# Designing a minibinder against a Paracoccaceae ArsR/SmtB family transcription factor

Target, a metalloregulator ArsR/SmtB family transcription factor from Paracoccaceae: MGTHERHLKVEEAKANGQVSFENEIPAISRFLKSISHEGRLQILCHLSSGEKTVGELEALLGVRQAAVSQQLSRLRNDGLVQCRRSGKSIIYRLKRQECSEQLGALHHFLGKDQG

Starting design, an 87-residue minibinder: PLSPDEKIAIALILLVILPQFPKIIKKVEEEIEEEELEGEEREEKILDLAINQALAAAAMIGKRMDVDLDEEIIEEYERKLIESYNN

Predicted structure:
């Protein structure tokens, strides 16, 4: 059907301010941009089931510790995770409790590698 | 060609807008209450306007994420929105 026609109608809606939940779009976009990365999404999905050390995340993802640490640093700087020291270990957890349910659903829907 | 991160973004944008669609429909119904439309014509207009408003939101989110939602992606989103409305 008229994909070109729909595209034009969408552009008209944008120009006329007929945009759903427009006030929330900047925050939604920042959040989605932060999690639109395979490694970061996987880390967040694993943390939705409970706090974990870097070593536990390394084991769960099957990747090198340096890669996990780099992505955790990004998530911490974006305000999505926090850490605390426990003995010689550093433990990471989700910073926003509300996100754990949504991340769990996303992990089920998106995080499976079909196998 | 879409990068893995762009594919993730495209899927996530849809996952954000799909649950909101019933609320968008209800808002559109209220917005056109003043119009003297009836039956099937009214329902078609409500659906068309709600799709436009939902996809406009999706396109703005995509733009802020530096992800281009081309016509093919917009068409797929429309199909999912219609499917969600009919179920």
């Amino acid at each position: 059907m008229g994909t070109h026609e729909r595209h034009l109608k969408v552009e008209e809606a944008k120009a006329n301010g007929q945009v759903s939940f427009e006030n929330e779009i900047p925050a939604i976009s920042r959040f989605l941009k932060s999690i639109s990365h395979e490694g970061r999404l996987q880390i967040l999905c694993h943390l939705s089931s409970g706090e974990k050390t870097v070593g536990e995340l390394e084991a769960l993802l099957g990747v090198r510790q340096a890669a996990v640490s780099q992505q955790l640093s990004r998530l911490r700087n974006d305000g999505l995770v926090q850490c605390r020291r426990s003995g010689k270990s550093i433990i990471y957890r989700l910073k926003r409790q509300e996100c754990s349910e949504q991340l769990g659903a996303l992990h089920h829907f998106l995080g499976k590698d079909q196998g | 060609p879409l990068s893995p991160d762009e594919k993730i973004a495209i899927a996530l944008i849809l996952l954000v807008i799909l649950p909101q669609f019933p609320k968008i429909i209800k808002k559109v119904e209220e917005e056109i209450e003043e119009e003297e439309l009836e039956g099937e014509e009214r329902e078609e207009k409500i659906l068309d306007l709600a799709i436009n408003q939902a996809l406009a939101a999706a396109a703005m989110i995509g733009k802020r994420m530096d992800v281009d939602l081309d016509e093919e992606i917009i068409e797929e989103y429309e199909r999912k929105l219609i499917e969600s409305y009919n179920n």

The site is mostly helical. Binder helix 1 lies across a hydrophobic patch formed by target I28, L32, I35, L106, F109 and L110. Helix 2 runs from target R6 and K9, past the Q18–F21 loop, to I25, S29 and L32. Helix 3 meets the target's N-terminal end around T3 and R6.

Every structure and binding outcome described here is computed, and none is measured. All mutations are in the binder, and each candidate is built on and compared with the current lead, which is initially the starting design.

## Candidate 1

A9->Q + M60->V + R64->L + E71->F is predicted to be deleterious. On helix 2, the shorter V60 keeps target K14 and I25 but no longer reaches V19, while L64 keeps target S29 and loses P26. Q9 gains packing on target S36, and F71 trades target T3 for H4. Reduced coverage by helix 2 may outweigh these gains, though no mutation is tested alone. The starting design stays the lead.

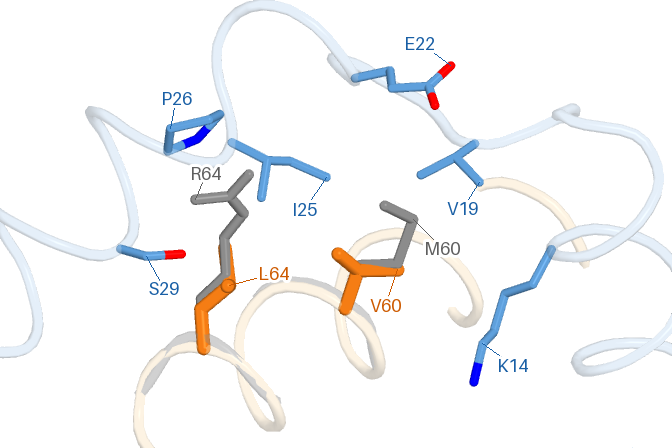
M60->V and R64->L near target K14, V19, I25, P26 and S29, with old side chains in gray, new ones in orange and target residues in blue. Only one of the repeated predictions is pictured each time, with dashes for its possible hydrogen bonds; the text counts only contacts that most of the models share.

## Candidate 2

With L12->A + Q53->Y + E75->K, predicted binding is greatly reduced, and no reliable complex emerges. In the lead, L12 sits among target L32, I35, L106 and L110, Q53 lies along the target loop at Q18 and S20, and E75 hydrogen-bonds to target T3. The mutations disturb all three helices at once, so the cause cannot be located.

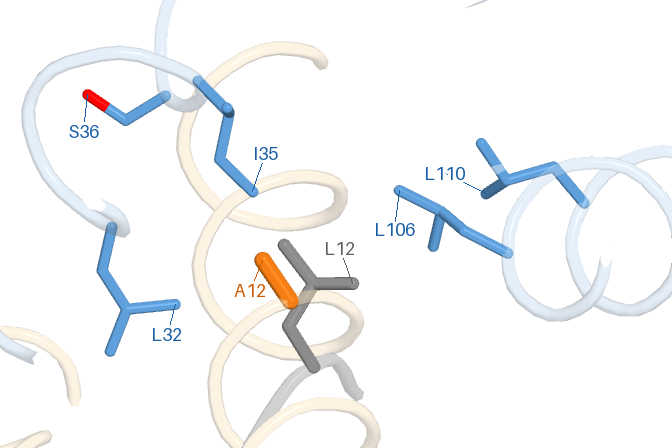
L12->A beside target L32, I35, L106 and L110.

## Candidate 3

E6->D + N52->T + Q53->Y + R64->N is predicted to be neutral. T52 preserves the hydrogen bond to target R6 and adds packing on V10. Y53 hydrogen-bonds to target Q18 but loses the backbone link to S20, and N64 exchanges packing on target P26 for a hydrogen bond to S29. Position 6 stays off the interface. Some neighbouring helix 2 packing disappears, so gains and losses plausibly cancel. The lead is retained.

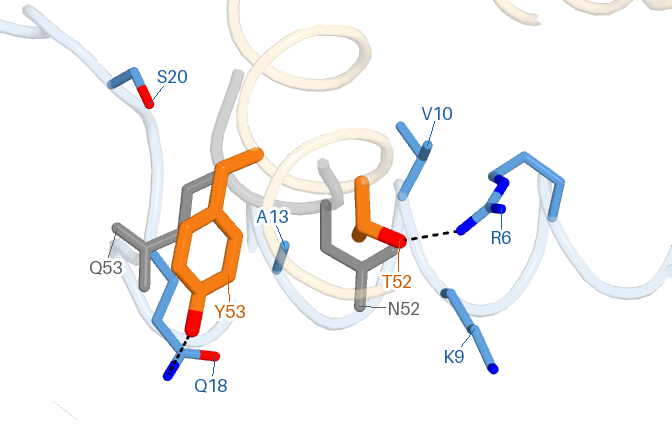
N52->T and Q53->Y with target R6, K9, V10, Q18 and S20.

## Candidate 4

For L12->A + V16->F + Q53->Y, the predicted effect is strongly negative, and the binder finds no dependable placement. L12 and V16 normally sit a helical turn apart, sharing target L32. Shrinking one while enlarging the other may spoil that fit. Y53 is tolerated in candidate 3, which points toward helix 1 or the combination.

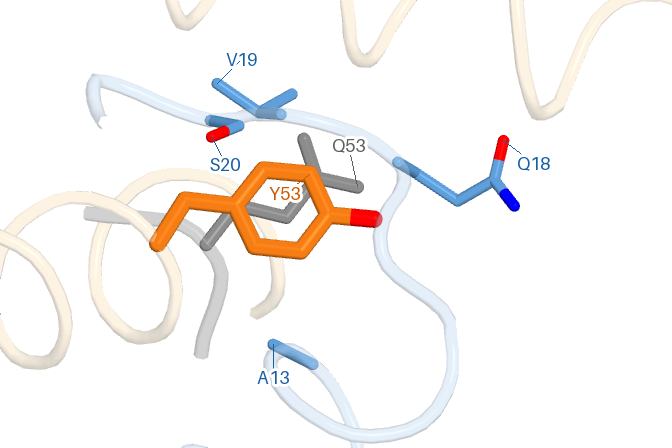
Q53->Y next to target A13, Q18, V19 and S20.

## Candidate 5

A11->G + V16->Q + I17->E is much less likely to bind, by the model, which cannot settle on a pose. V16 packs against target I28 and L32 in the lead, while A11 and I17 just graze target L110 and F21, respectively. Polar or charged groups are costly to bury against such residues, and glycine can weaken a helix. Either effect could contribute.

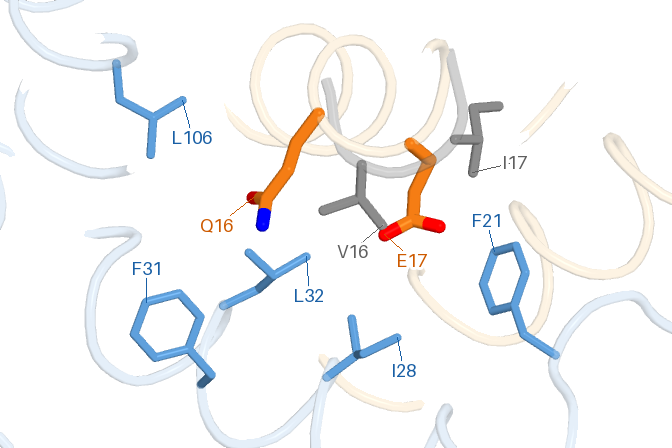
V16->Q and I17->E overlaid on the lead's pose, near target F21, I28 and L32.

## Candidate 6

A11->I + A54->V + D66->S is predicted to be strongly deleterious, although a complex still forms. I11 gains packing on target F109, but V54 holds no stable contact, and loop residue S66 lacks the salt bridge that aspartate makes with target K33. Binder Q53 and A57 also lose contacts with the target loop at Q18 and S20. The branched valine may shift helix 2, compounding the lost charge pair.

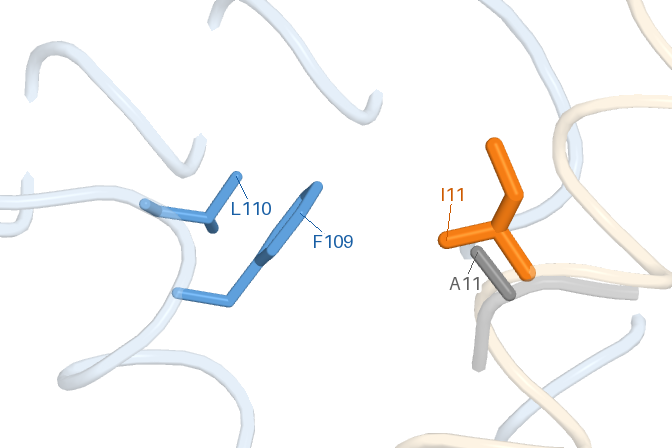
A11->I facing target F109 and L110.

## Candidate 7

L12->Y + L55->E + A57->P sharply reduces predicted binding and leaves the complex unresolved. Tyrosine brings bulk and a hydroxyl to the hydrophobic patch, and glutamate replaces a leucine resting on target R6 and V10. Proline, at a position facing target S20 and F21, removes a backbone hydrogen-bond donor within helix 2. Any of these could be responsible.

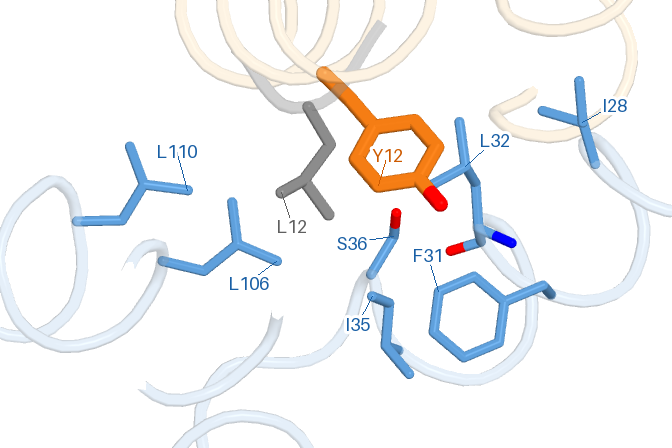
L12->Y superimposed on the lead's pose, among target L32, I35, L106 and L110.

## Candidate 8

With L12->A + K23->E + A57->G + R64->Q, predicted binding is improved, and this candidate becomes the current lead. A12 retains only target L106, but binder I8 now reaches target L41 and L110, and D5 hydrogen-bonds to the backbone of target E38. G57 only brushes the target, Q64 keeps target S29 without P26, and E23 makes no lasting contact. The D48 salt bridge to target K9 and the Q53 backbone bond to target S20 are lost.

Smaller side chains may let the helices settle differently, bringing the start of helix 1 closer. Since A12 also appears in candidates 2 and 4, its value seems to depend on the accompanying mutations.

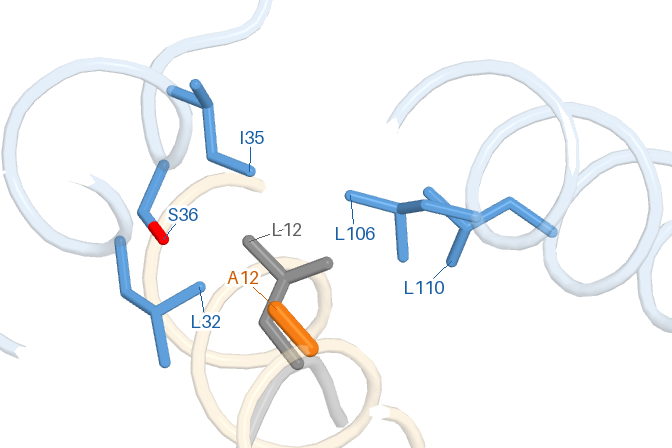
L12->A against target L32, I35, S36, L106 and L110.

## Candidate 9

The predicted effect of I13->M + L15->I + D48->N + M60->L is strongly negative relative to the new lead, with no trustworthy pose. Neutral asparagine cannot reproduce the D48 salt bridge to target R6. The other swaps remain hydrophobic but change shape: L15 fits against target L106 and F109, M60 spans target K14, V19, E22 and I25, and I13 skims target L32. Lost charge and altered packing are both plausible causes.

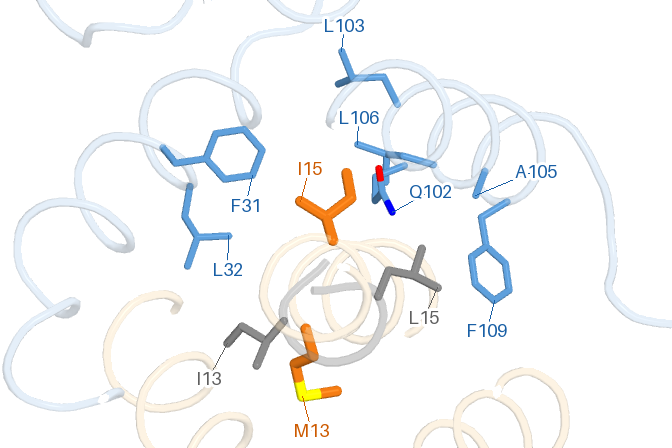
L15->I and I13->M near target F31, L32, L106 and F109.

## Candidate 10

A9->Y + A59->W + M60->T + Q64->Y is far less likely to bind, by the model, and its binding mode is uncertain. Large aromatics replace alanines lying close to target S36 and K14, as well as the glutamine on target S29, and may crowd the interface. Threonine probably cannot match the reach of M60, echoing the shortened contact of valine in candidate 1.

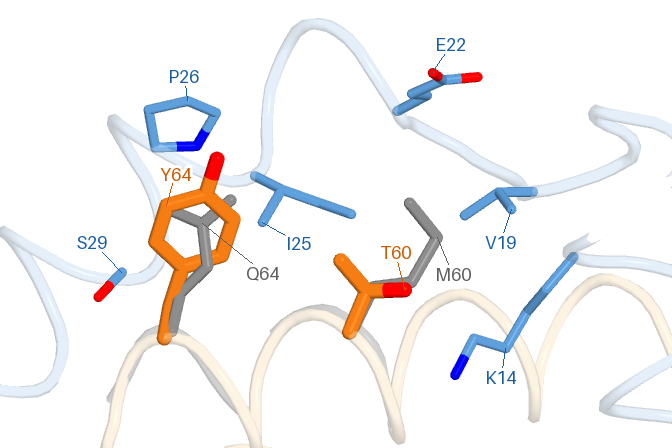
M60->T and Q64->Y beside target K14, V19, I25 and S29.

## Candidate 11

A12->L + I51->E + M65->Q + E78->D is predicted to be highly deleterious and yields no credible complex. Leucine is the starting residue at position 12, though it may not suit the lead's adjusted fit. The other mutations put charge where I51 packs on target R6, add polarity where M65 covers target S29, L32 and K33, and shorten the acid paired with target R6. Their effects cannot be separated.

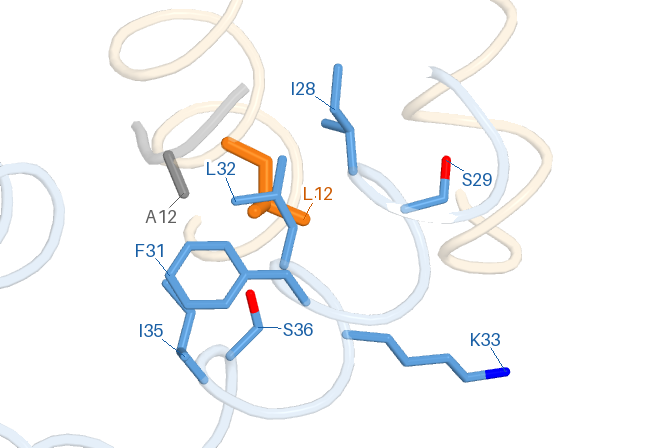
A12->L placed on the lead's pose, near target I28, L32 and I35.

## Candidate 12

V16->F + N52->T + S84->A leaves predicted binding essentially unchanged. F16 keeps target I28 and trades L32 for F21, apparently one hydrophobic partner for another. T52 preserves the hydrogen bond to target R6 and the packing on K9, as in candidate 3, and position 84 stays out of contact. Elsewhere, D48 regains its salt bridge to target K9 while A56 loses target K14. The lead stands.

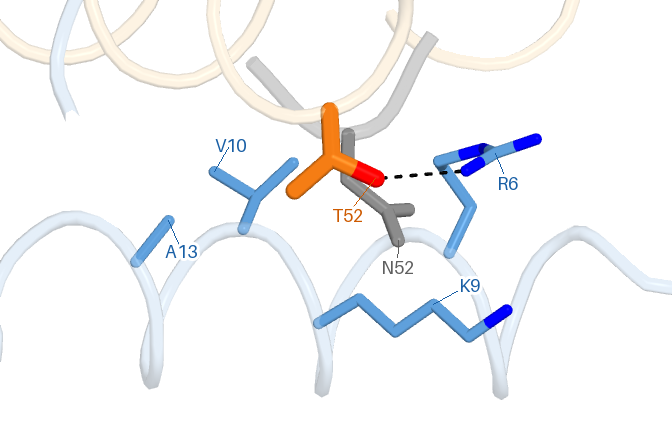
N52->T with target R6, K9, V10 and A13.

## Candidate 13

For V16->F + Q53->Y + E75->K, predicted binding is severely reduced, without a well-defined pose. F16 and Y53 each occur in a neutral candidate, casting suspicion on K75, which is shared with candidate 2. It replaces the hydrogen-bond acceptor for target T3 with a positive charge near the target's basic N-terminal region. However, F16 and Y53 also coincide in candidate 4, so that pairing could be at fault.

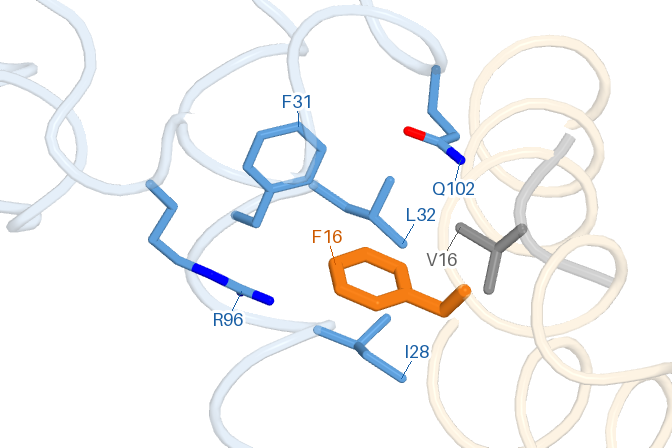
V16->F beside target I28, F31 and L32.

## Candidate 14

D5->Q + A12->V + M60->Y + I74->P has a large negative predicted effect, and the model cannot place the binder with confidence. In the lead, D5 packs on target S36 and H37 and accepts a backbone hydrogen bond from E38, a geometry that the longer glutamine may miss. Valine adds bulk near target L106, and tyrosine replaces the flexible M60. I74 has no stable target contact, but proline there could distort helix 3.

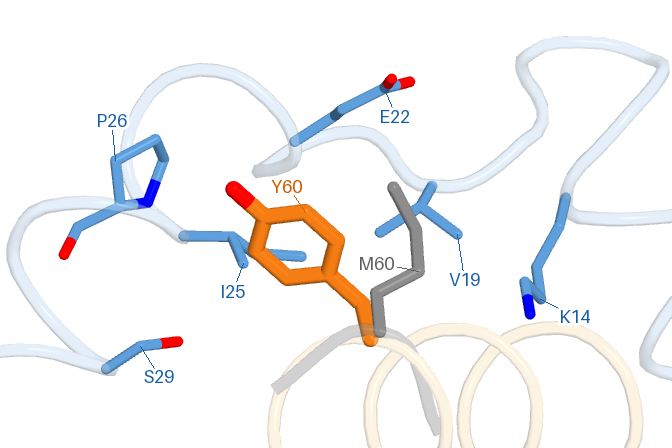
M60->Y overlaid on the lead's pose, among target K14, V19, E22 and I25.

## Candidate 15

Q20->Y + A59->E + E71->D is predicted to be beneficial and is carried forward as the current lead. Q20 packs only on target F21, whereas Y20 also covers I28 and E24 and hydrogen-bonds to E24. Tyrosine suits this mixed surface by pairing a nonpolar ring with a hydroxyl.

Where A59 only grazes target K14, E59 forms a salt bridge with it and packs on target V10, despite the like charge of target E11 nearby. D71 keeps target T3, and binder L14 gains target F109, while M65 loses target K33. The new contacts at positions 20 and 59 probably explain the gain, but their shares are unknown.

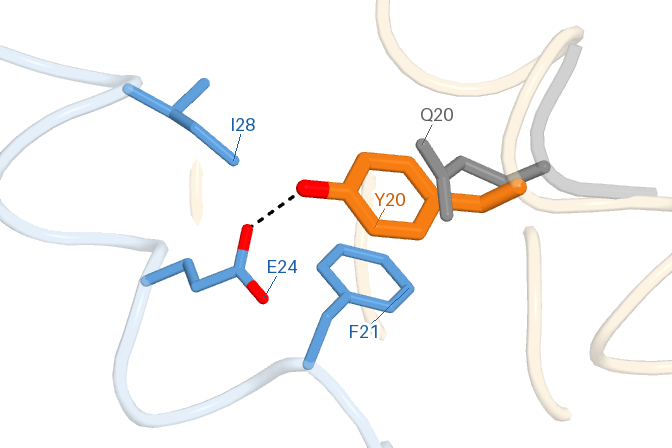
Q20->Y with target F21, E24 and I28.

## Candidate 16

A11->L + I13->L + N52->S + E59->D greatly reduces predicted binding, though a pose persists. L11 contacts target L106 in place of F109 and L110, binder L14 loses target F109, and L13 has no steady partner. The shorter D59 keeps the salt bridge to target K14 and the unfavorable proximity to E11, but gives up packing on V10. S52 retains its contacts with target R6 and K9, so lost hydrophobic packing is the likelier cause.

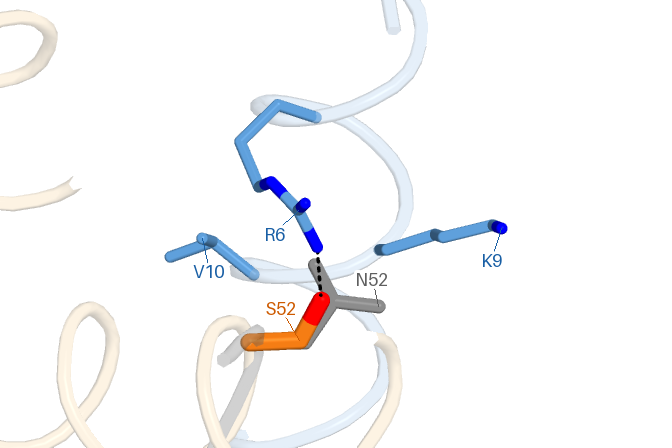
N52->S near target R6, K9 and V10.

## Candidate 17

A11->N + L55->F + I61->P is much less likely to bind, by the model, and gives no convincing complex. Asparagine puts a polar amide where A11 meets target F109 and L110, and phenylalanine may crowd the L55 site on target R6 and V10. Proline removes the isoleucine that covers target I25, I28 and S29, and may kink helix 2.

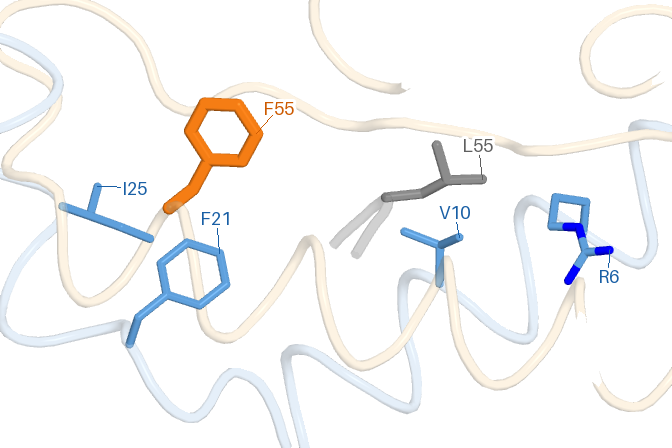
L55->F superimposed on the lead's pose, near target R6 and V10.

## The best design

Candidate 15 is the best overall, with a confidently modelled interface and predicted binding far better than at the start. It carries L12->A + Q20->Y + K23->E + A57->G + A59->E + R64->Q + E71->D.

Final sequence: PLSPDEKIAIAAILLVILPYFPEIIKKVEEEIEEEELEGEEREEKILDLAINQALAGAEMIGKQMDVDLDDEIIEEYERKLIESYNN

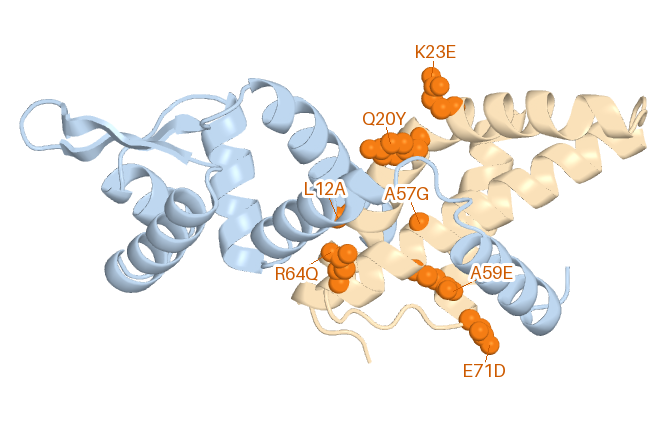
The final complex, with the target in pale blue, the binder in pale orange and side chains that differ from the start as orange spheres.

## What the target wants from a binder

Because mutations always come in groups, these preferences are inferences. On helix 1, the predictions favor a closely fitted nonpolar face: I8, L14, L15 and V16 over the target's hydrophobic patch, with small alanines at 11 and 12. Alanine at 12 is favored only alongside the other mutations of candidate 8. D5 secures one end at the target E38 backbone, and Y20 extends the other over target F21, E24 and I28.

On helices 2 and 3, they favor acids at 48 and 78 for target R6, glutamate at 59 for target K14, and E75 for target T3. Position 52 suits a small hydrogen-bonding side chain such as asparagine or threonine. Hydrophobic I51, L55, M60, I61 and M65 supply the packing, with the long, flexible M60 reaching from target K14 to I25.

The predictions argue against prolines within helices, polar groups on the hydrophobic face of helix 1, larger residues at 11, and removing or reversing the charges facing the target's N-terminal helix. They also discourage adding bulk indiscriminately: the aromatic retained at position 20 is one that meets both a nonpolar surface and a hydrogen-bond partner.